Antibody Fv variants against a Verrucomicrobiota STAS domain-containing protein

An arginine on one of the target's helices stood at the centre of this site, held by glutamates and a tyrosine from the antibody's heavy chain. The target was a STAS domain-containing protein from Verrucomicrobiota. All structures here, and every gain, loss or tie, were computed rather than measured.

Target sequence: MYSVEADKSKRLVVISAAGRVTKEEAKQAAQRVRDILKDFAPGFRVLADFRWLQSMDTAAARHLAEIMDALTEKKVESVIRVMPDPHKDIGLNILSQFHYGPEIQITTFDTLADALQSLVKEGGETSEGMATRDQ

Starting Fv: VH: QVQLVQSGAEVKKPGASVKVSCKGSGYTFTDHNIHWVRQAPGQRLEWIGEIDPYDGDAKYNQKFKGRVTLTVDISASTAYMELSSLRSEDTAVYYCAREVNIIIGLYSFGIWGQGTLVTVSS VL: DVVMTQSPLSLPVTPGEPASISCRSSQSLLSSYGANFLNWYLQKPGQSPQLLIYGASNRASGVPDRFSGSGSGTDFTLKISRVEAEDVGVYYCMQTRTDSLTFGQGTKVEIK

Predicted starting complex, target first:
Amino acid sequence: MYSVEADKSKRLVVISAAGRVTKEEAKQAAQRVRDILKDFAPGFRVLADFRWLQSMDTAAARHLAEIMDALTEKKVESVIRVMPDPHKDIGLNILSQFHYGPEIQITTFDTLADALQSLVKEGGETSEGMATRDQ
Amino acid sequence: QVQLVQSGAEVKKPGASVKVSCKGSGYTFTDHNIHWVRQAPGQRLEWIGEIDPYDGDAKYNQKFKGRVTLTVDISASTAYMELSSLRSEDTAVYYCAREVNIIIGLYSFGIWGQGTLVTVSS
Amino acid sequence: DVVMTQSPLSLPVTPGEPASISCRSSQSLLSSYGANFLNWYLQKPGQSPQLLIYGASNRASGVPDRFSGSGSGTDFTLKISRVEAEDVGVYYCMQTRTDSLTFGQGTKVEIK
Repeated sequence: MYSVEADKSKRLVVISAAGRVTKEEAKQAAQRVRDILKDFAPGFRVLADFRWLQSMDTAAARHLAEIMDALTEKKVESVIRVMPDPHKDIGLNILSQFHYGPEIQITTFDTLADALQSLVKEGGETSEGMATRDQ
Repeated sequence: QVQLVQSGAEVKKPGASVKVSCKGSGYTFTDHNIHWVRQAPGQRLEWIGEIDPYDGDAKYNQKFKGRVTLTVDISASTAYMELSSLRSEDTAVYYCAREVNIIIGLYSFGIWGQGTLVTVSS
Repeated sequence: DVVMTQSPLSLPVTPGEPASISCRSSQSLLSSYGANFLNWYLQKPGQSPQLLIYGASNRASGVPDRFSGSGSGTDFTLKISRVEAEDVGVYYCMQTRTDSLTFGQGTKVEIK
């Protein structure tokens, strides 16, 4: 399961994955990222919430690479990741094989709370969309 | 055992069409893209295109602009490549190959069909 | 399209001696995350191609240790530390960095 959401006012893309991610889900996610980025200016940020990710099909790896390429071509400023509990992570081997070029800064957190706090401190208001409840 | 078995050799006249089949066995057919590659006598390998058997999505080498069509029959675990408006330059061995993803973002052709010779002569 | 250029195109070898094949691409095959999108294939006489190396330097399953790949970006090398008679054939590099996959011209390795 996956989702890709955009908040243009915060210049933020949120990518979430949970359970098993199939080849077709990753393919669709890559296409949605490309579509969303058509409307974004360079210098946006990404929050990747992988807290509930258990595994990813080997065939999905091609499409994860397509996502990374799209972010790079659109000049992503930073990527903030929330990783699953290390004791439950069977799928992290695929994600840990990523080598970063000098142009993408990726920061990894164990909890969503710390990731959101990092976004607020860096001048992003990612929590505004999550905190805009009328209660 | 994982196999790709192709249809037999074809002899065609210029202007005709040819349809080559590629039957996969020993694996879940919809899990892996099928690529098509040809080799003219004494020439390099040339990529024709690829198809995702899950949804029929195909991508093509622009060199074959409008002349090639890739399809699948999921119930028969078979991929097809049809090449129309044949020319003598299309004389080649045509291969199907199964995509394998081994490292993140990298894919290769781990399993190949035996090849199908297509001869185009007047 | 990405142009792949191999050198030499013909490589006569004596069994037991090393061989080296160069592949150069017209643009970088290195991804933003550090992977090189280059494969090596061997086509033995009368056979379909078979995978030797993926990701520039990783041996495919069942490929002997005498085969090794190296290089990054635009310059890549396949080495055979000691050529055996069964290594005869045409070696191809292939890039998968772009949506239009391309092969090198091939290097024919033969016993002299």

Antibody residues are marked heavy or light and numbered sequentially along each chain, and unmarked residues are the target's. Each round mutated the incumbent, the best design up to that point.

In round 1, light R97K in CDR-L3 likely disfavored complex formation. The arginine had formed a salt bridge with D69, and the lysine variant could not be placed reliably on the target. Since the charge was retained, arginine's reach or its broad guanidinium group may have mattered.

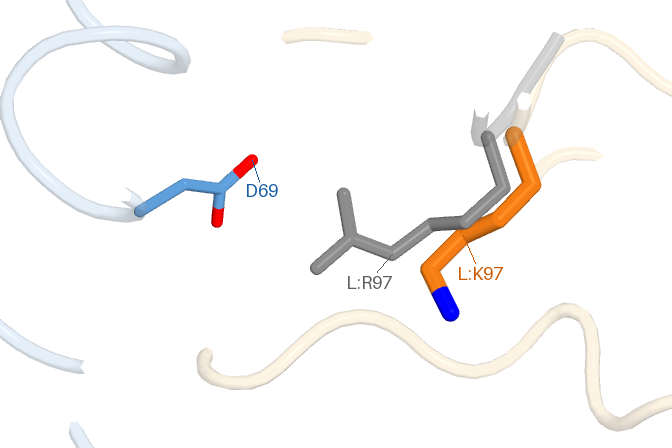
Light R97K beside D69, with the old side chain gray, the new one orange and target residues blue. In every panel, a dashed line is a polar contact in that particular model; the text counts only contacts that most of the models share.

Round 2 combined heavy E99Y and heavy I104V in CDR-H3 and, with the incumbent as baseline, sharply lowered predicted affinity. The glutamate had formed a salt bridge with R62, while the isoleucine had rested against A61, L64, I94, Q97 and F98. No dependable pose emerged, and the lost charge could not be separated from the shortened side chain as a cause.

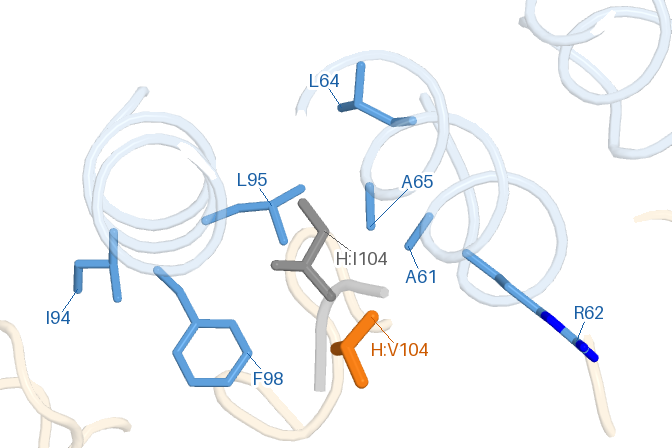
Heavy I104V among target residues including A61, L64, I94 and F98.

In round 3, heavy N101T with light Y33N was computed to be strongly negative for binding. The heavy asparagine had lain against A59, and the CDR-L1 tyrosine against A65 and M68. Removing a ring from that helical surface was plausibly costly, but the variant's placement was uncertain and neither mutation was tried alone.

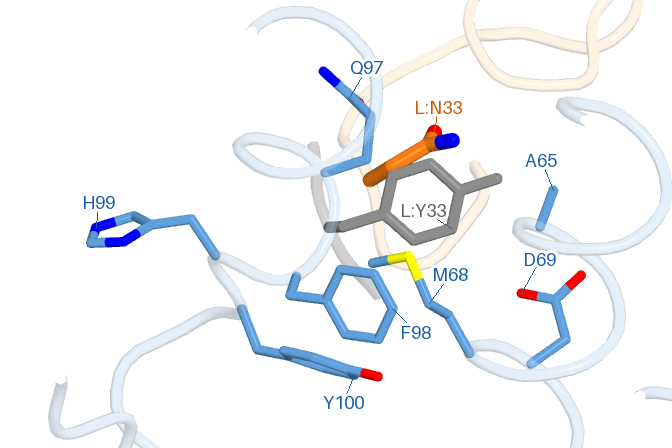
Light Y33N near A65, M68, D69 and F98.

Round 4, heavy I104R, had a favorable predicted effect on binding and gave a new incumbent. The isoleucine's largely hydrophobic contacts gave way to an arginine that lay along Q97 and hydrogen-bonded to its backbone. Neighbouring heavy I103 also came to rest on Q97. A long side chain with a donor tip apparently anchored the loop better here than a branched nonpolar one.

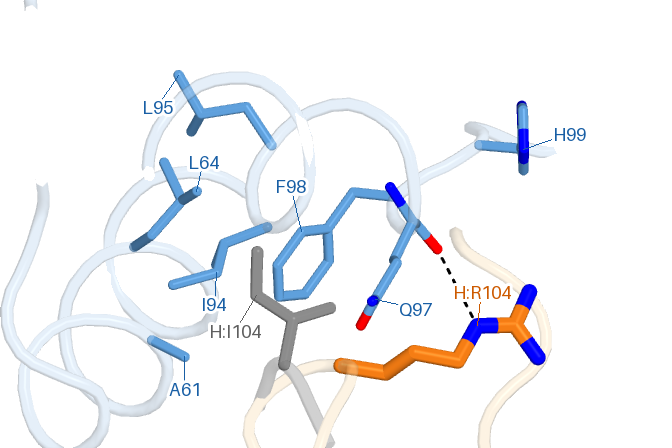
Heavy I104R with A61, L64, I94, Q97 and F98.

According to the prediction for round 5, light R97Y made the antibody much worse at holding the target. The tyrosine only grazed D69, where the arginine had made a salt bridge. A neutral ring seemed a poor partner for that carboxylate.

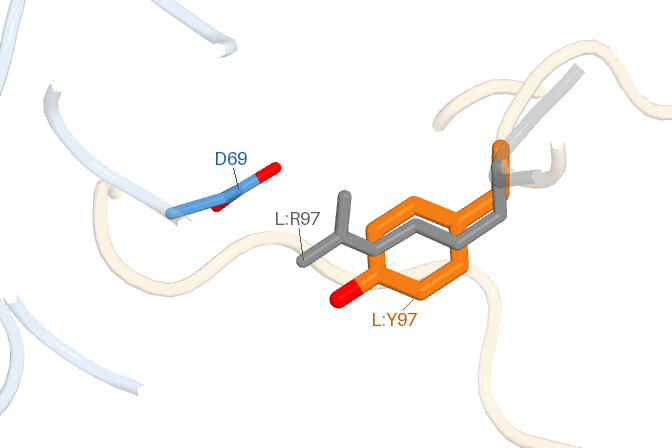
Light R97Y opposite D69.

Following heavy I103Y in round 6, modelled affinity was roughly maintained, and the incumbent stayed. The tyrosine leaned on Q97 as the isoleucine had, and heavy Y107 gained a hydrogen bond to R62. Neither the extra bulk nor that bond brought an evident benefit.

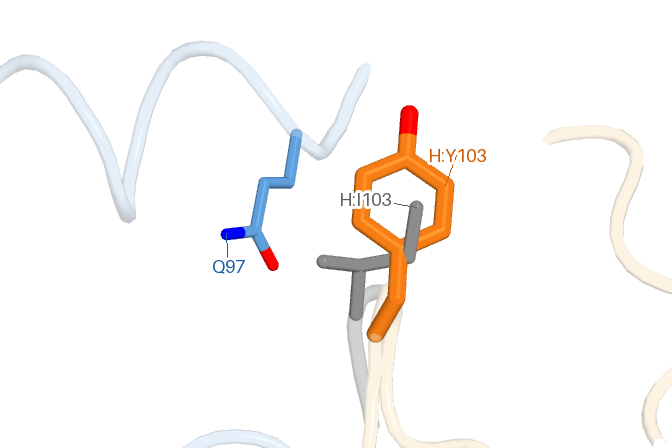
Heavy I103Y next to Q97.

Round 7 paired heavy Y54F with heavy G105D, which likely disfavored complex formation by a wide margin. The CDR-H2 tyrosine had packed against E24, and the CDR-H3 glycine had skimmed A61, R62, A65 and F98. The variant had no trustworthy pose. Crowding at the glycine seemed a likelier cause than the missing hydroxyl, though the pairing left this open.

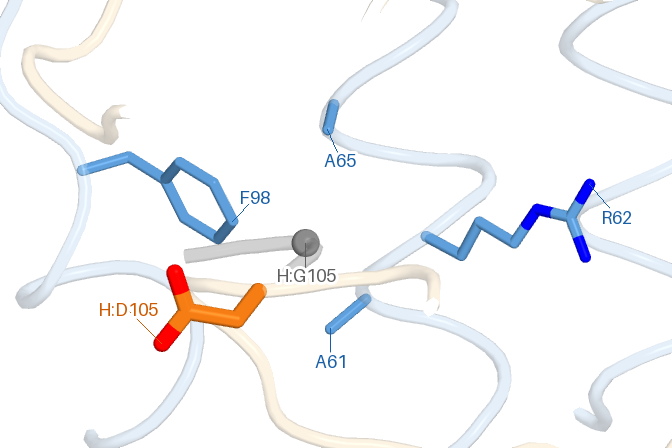
Heavy G105D laid onto the earlier design's pose, near A61, R62, A65 and F98.

In round 8, heavy D31W in CDR-H1 lowered expected affinity far below the incumbent's. The aspartate had only brushed K23 and A59, and the tryptophan variant could not be positioned with confidence. Such light contacts did not explain so large a loss.

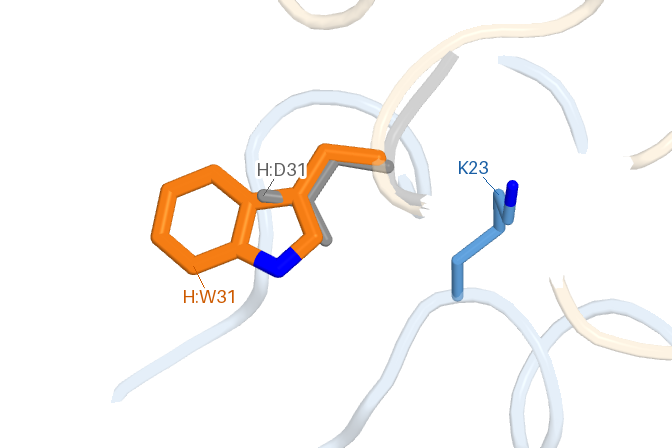
Heavy D31W laid onto the earlier design's pose, beside K23.

Round 9, heavy I102Y with heavy I103D, was computed as positive for binding, and both mutations were carried forward. The new tyrosine stayed at the margin, just reaching T58 and A61. The aspartate kept the packing against Q97 and added a hydrogen bond to it, while light Y33 gained packing and a hydrogen bond with D69. An acceptor suits glutamine's amide, which may explain the contrast with round 6, but neither mutation could be credited separately.

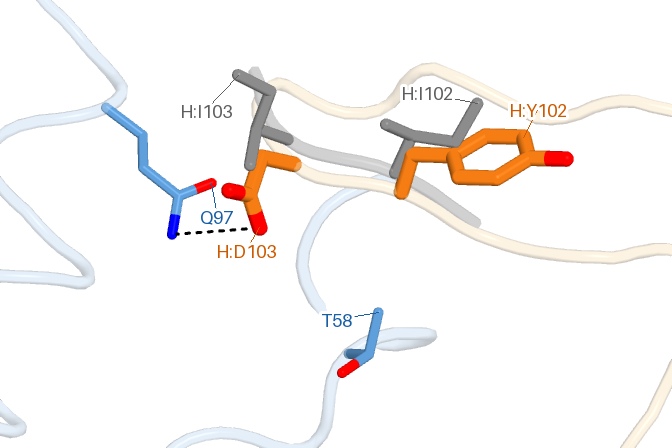
Heavy I103D and heavy I102Y with T58 and Q97.

The predicted effect of heavy Y107F in round 10 was about null, so it was not kept. Either ring lay against R62, although light S32 lost its packing with T72 in the variant. The ring, more than the hydroxyl, appeared to do the work.

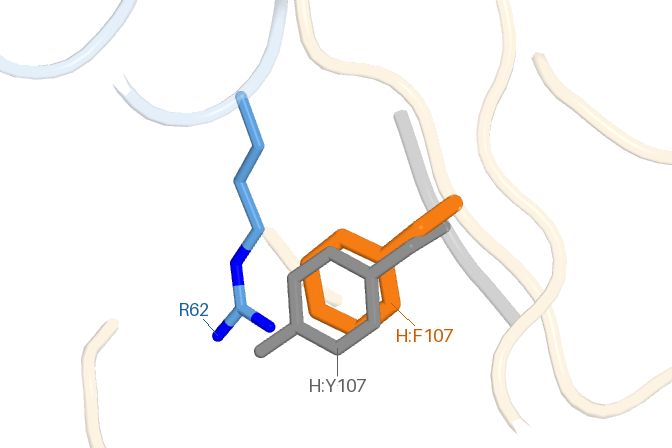
Heavy Y107F alongside R62.

In round 11, heavy E50W in CDR-H2 was predicted to make the antibody worse at holding the target. Tryptophan still touched R62 but could not replace the glutamate's salt bridge, and heavy D103 lost its hydrogen bond to Q97. Heavy K59 no longer sat near the like charge of R62, a relief that seemingly did not compensate.

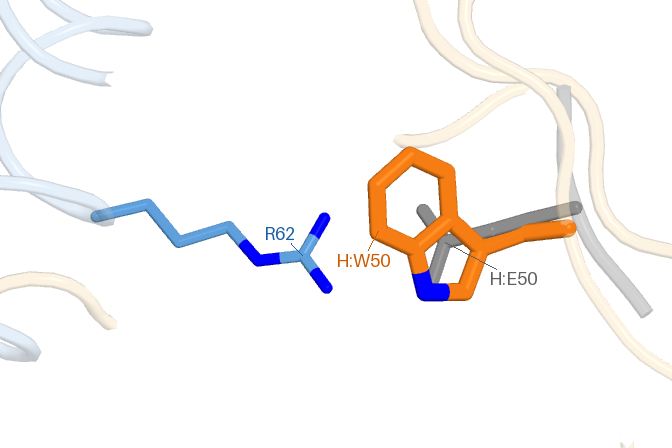
Heavy E50W beside R62.

Computed affinity decreased in round 12, following heavy D57I and light R97L. The salt bridges to K27 and D69 disappeared, with the isoleucine scarcely reaching K27 and the leucine making no lasting contact. Light S32 also let go of T72, and light Y33 lost its hydrogen bond to D69. Nonpolar side chains appeared ill suited to these charged partners, though each mutation's share was unknown.

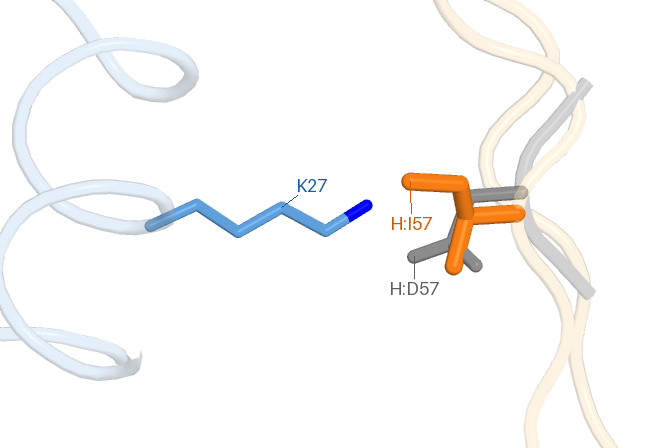
Heavy D57I near K27.

In round 13, heavy D52E with heavy Y54K likely disfavored complex formation. The glutamate preserved the aspartate's salt bridges to K23 and K27 and added packing against K23, while remaining near the like-charged E24. The lysine lay against E24 as the tyrosine had and formed a salt bridge with it. These contacts looked better on paper and did not account for the decline.

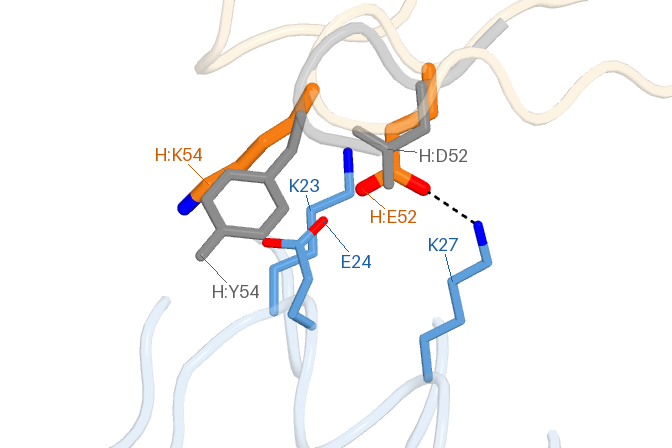
Heavy D52E and heavy Y54K with K23, E24 and K27.

Round 14 introduced heavy D55N and heavy N101F, which greatly lowered predicted affinity relative to the incumbent. Neutralizing the aspartate removed a like-charge approach to E24, but also a salt bridge to K27. The phenylalanine rested on A59 without the former contact to T58, and heavy D31 gained a backbone hydrogen bond with K23. Either the lost ion pair or the bulky ring could have been responsible.

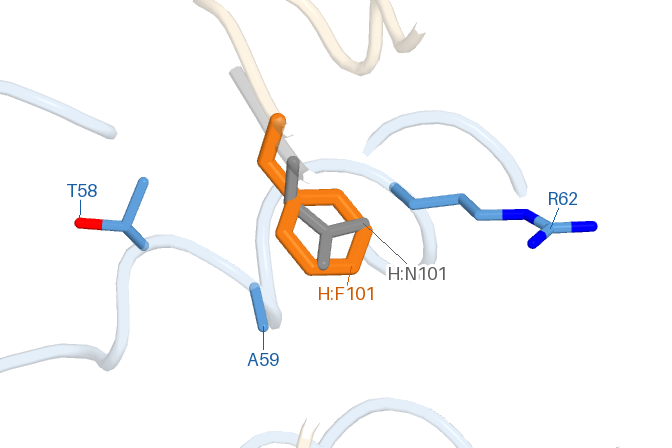
Heavy N101F near T58, A59 and R62.

In round 15, the computed outcome for heavy E99G with heavy G105D was strongly negative. One mutation deleted a side chain that had packed and paired with R62, and the other added a carboxylate where glycine had passed close to the helix. No reliable complex was obtained, and either change might have been enough to upset it.

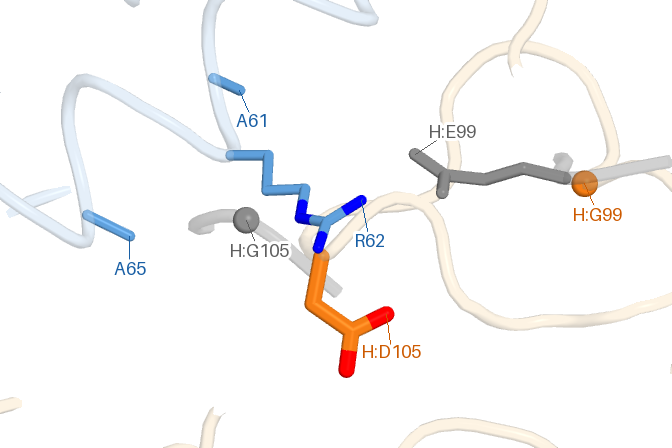
Heavy G105D and heavy E99G laid onto the earlier design's pose, with A61, R62 and A65.

Round 16, heavy G105D with heavy Y107E, had a very unfavorable predicted effect. The ring against R62 was gone, and although the new acids could in principle have paired with that arginine, the pose remained unresolved. Every variant carrying heavy G105D fared badly, which suggested a lack of room there, but it always came with another mutation.

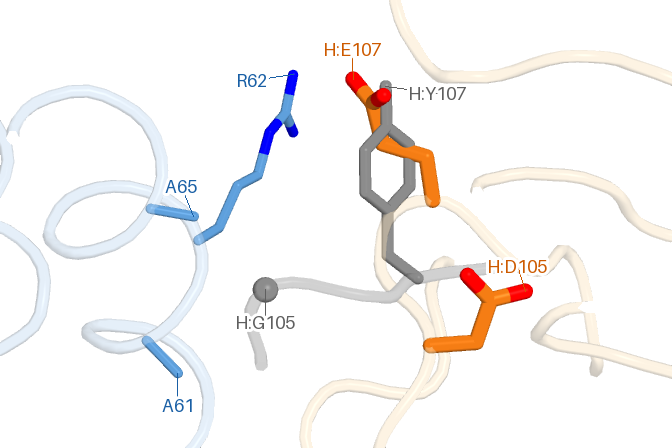
Heavy G105D and heavy Y107E laid onto the earlier design's pose, with A61, R62 and A65.

According to the prediction for round 17, heavy I34L with heavy Y107F left the antibody about as good at holding the target, and the incumbent stood. Neither isoleucine nor leucine made steady contact with the target, and the phenylalanine preserved the packing against R62, as in round 10.

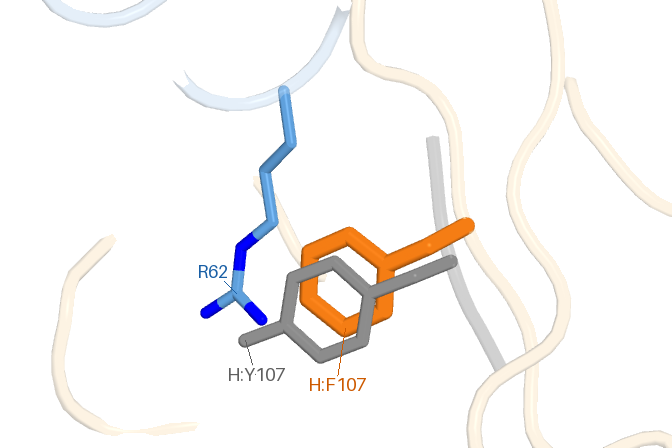
Heavy Y107F next to R62.

The best design overall was the one from round 9, carrying heavy I102Y, I103D and I104R. It was predicted to bind far better than the start, and its interface was modelled with confidence.

Final Fv: VH: QVQLVQSGAEVKKPGASVKVSCKGSGYTFTDHNIHWVRQAPGQRLEWIGEIDPYDGDAKYNQKFKGRVTLTVDISASTAYMELSSLRSEDTAVYYCAREVNYDRGLYSFGIWGQGTLVTVSS VL: DVVMTQSPLSLPVTPGEPASISCRSSQSLLSSYGANFLNWYLQKPGQSPQLLIYGASNRASGVPDRFSGSGSGTDFTLKISRVEAEDVGVYYCMQTRTDSLTFGQGTKVEIK

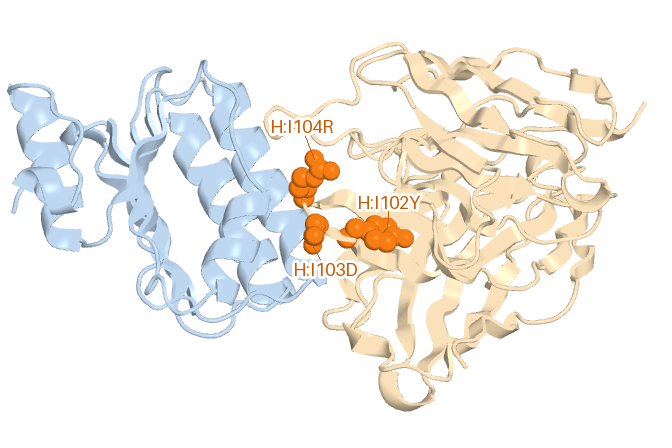
The final complex, with the target pale blue, the antibody pale orange and the side chains that differ from the start as orange spheres.

The predictions favored a binder that matched the target's charges. R62 was best served by glutamates at heavy 50 and 99 and an aromatic ring, tyrosine or phenylalanine, at heavy 107. The K23 and K27 patch was met by aspartates at heavy 52, 55 and 57, with heavy Y54 against E24. D69 called for arginine at light 97, supported by light Y33 and, at T72, light S32. Around Q97 the predictions preferred side chains able to hydrogen-bond: arginine at heavy 104, and aspartate at heavy 103 in company with heavy Y102.

They argued against trading salt bridges for neutral bulk, against even lysine at light 97, and against tryptophan at heavy 31. On the weaker evidence of paired mutations, they also favored keeping asparagine at heavy 101 and leaving heavy 105 as glycine, where CDR-H3 ran close to the helix.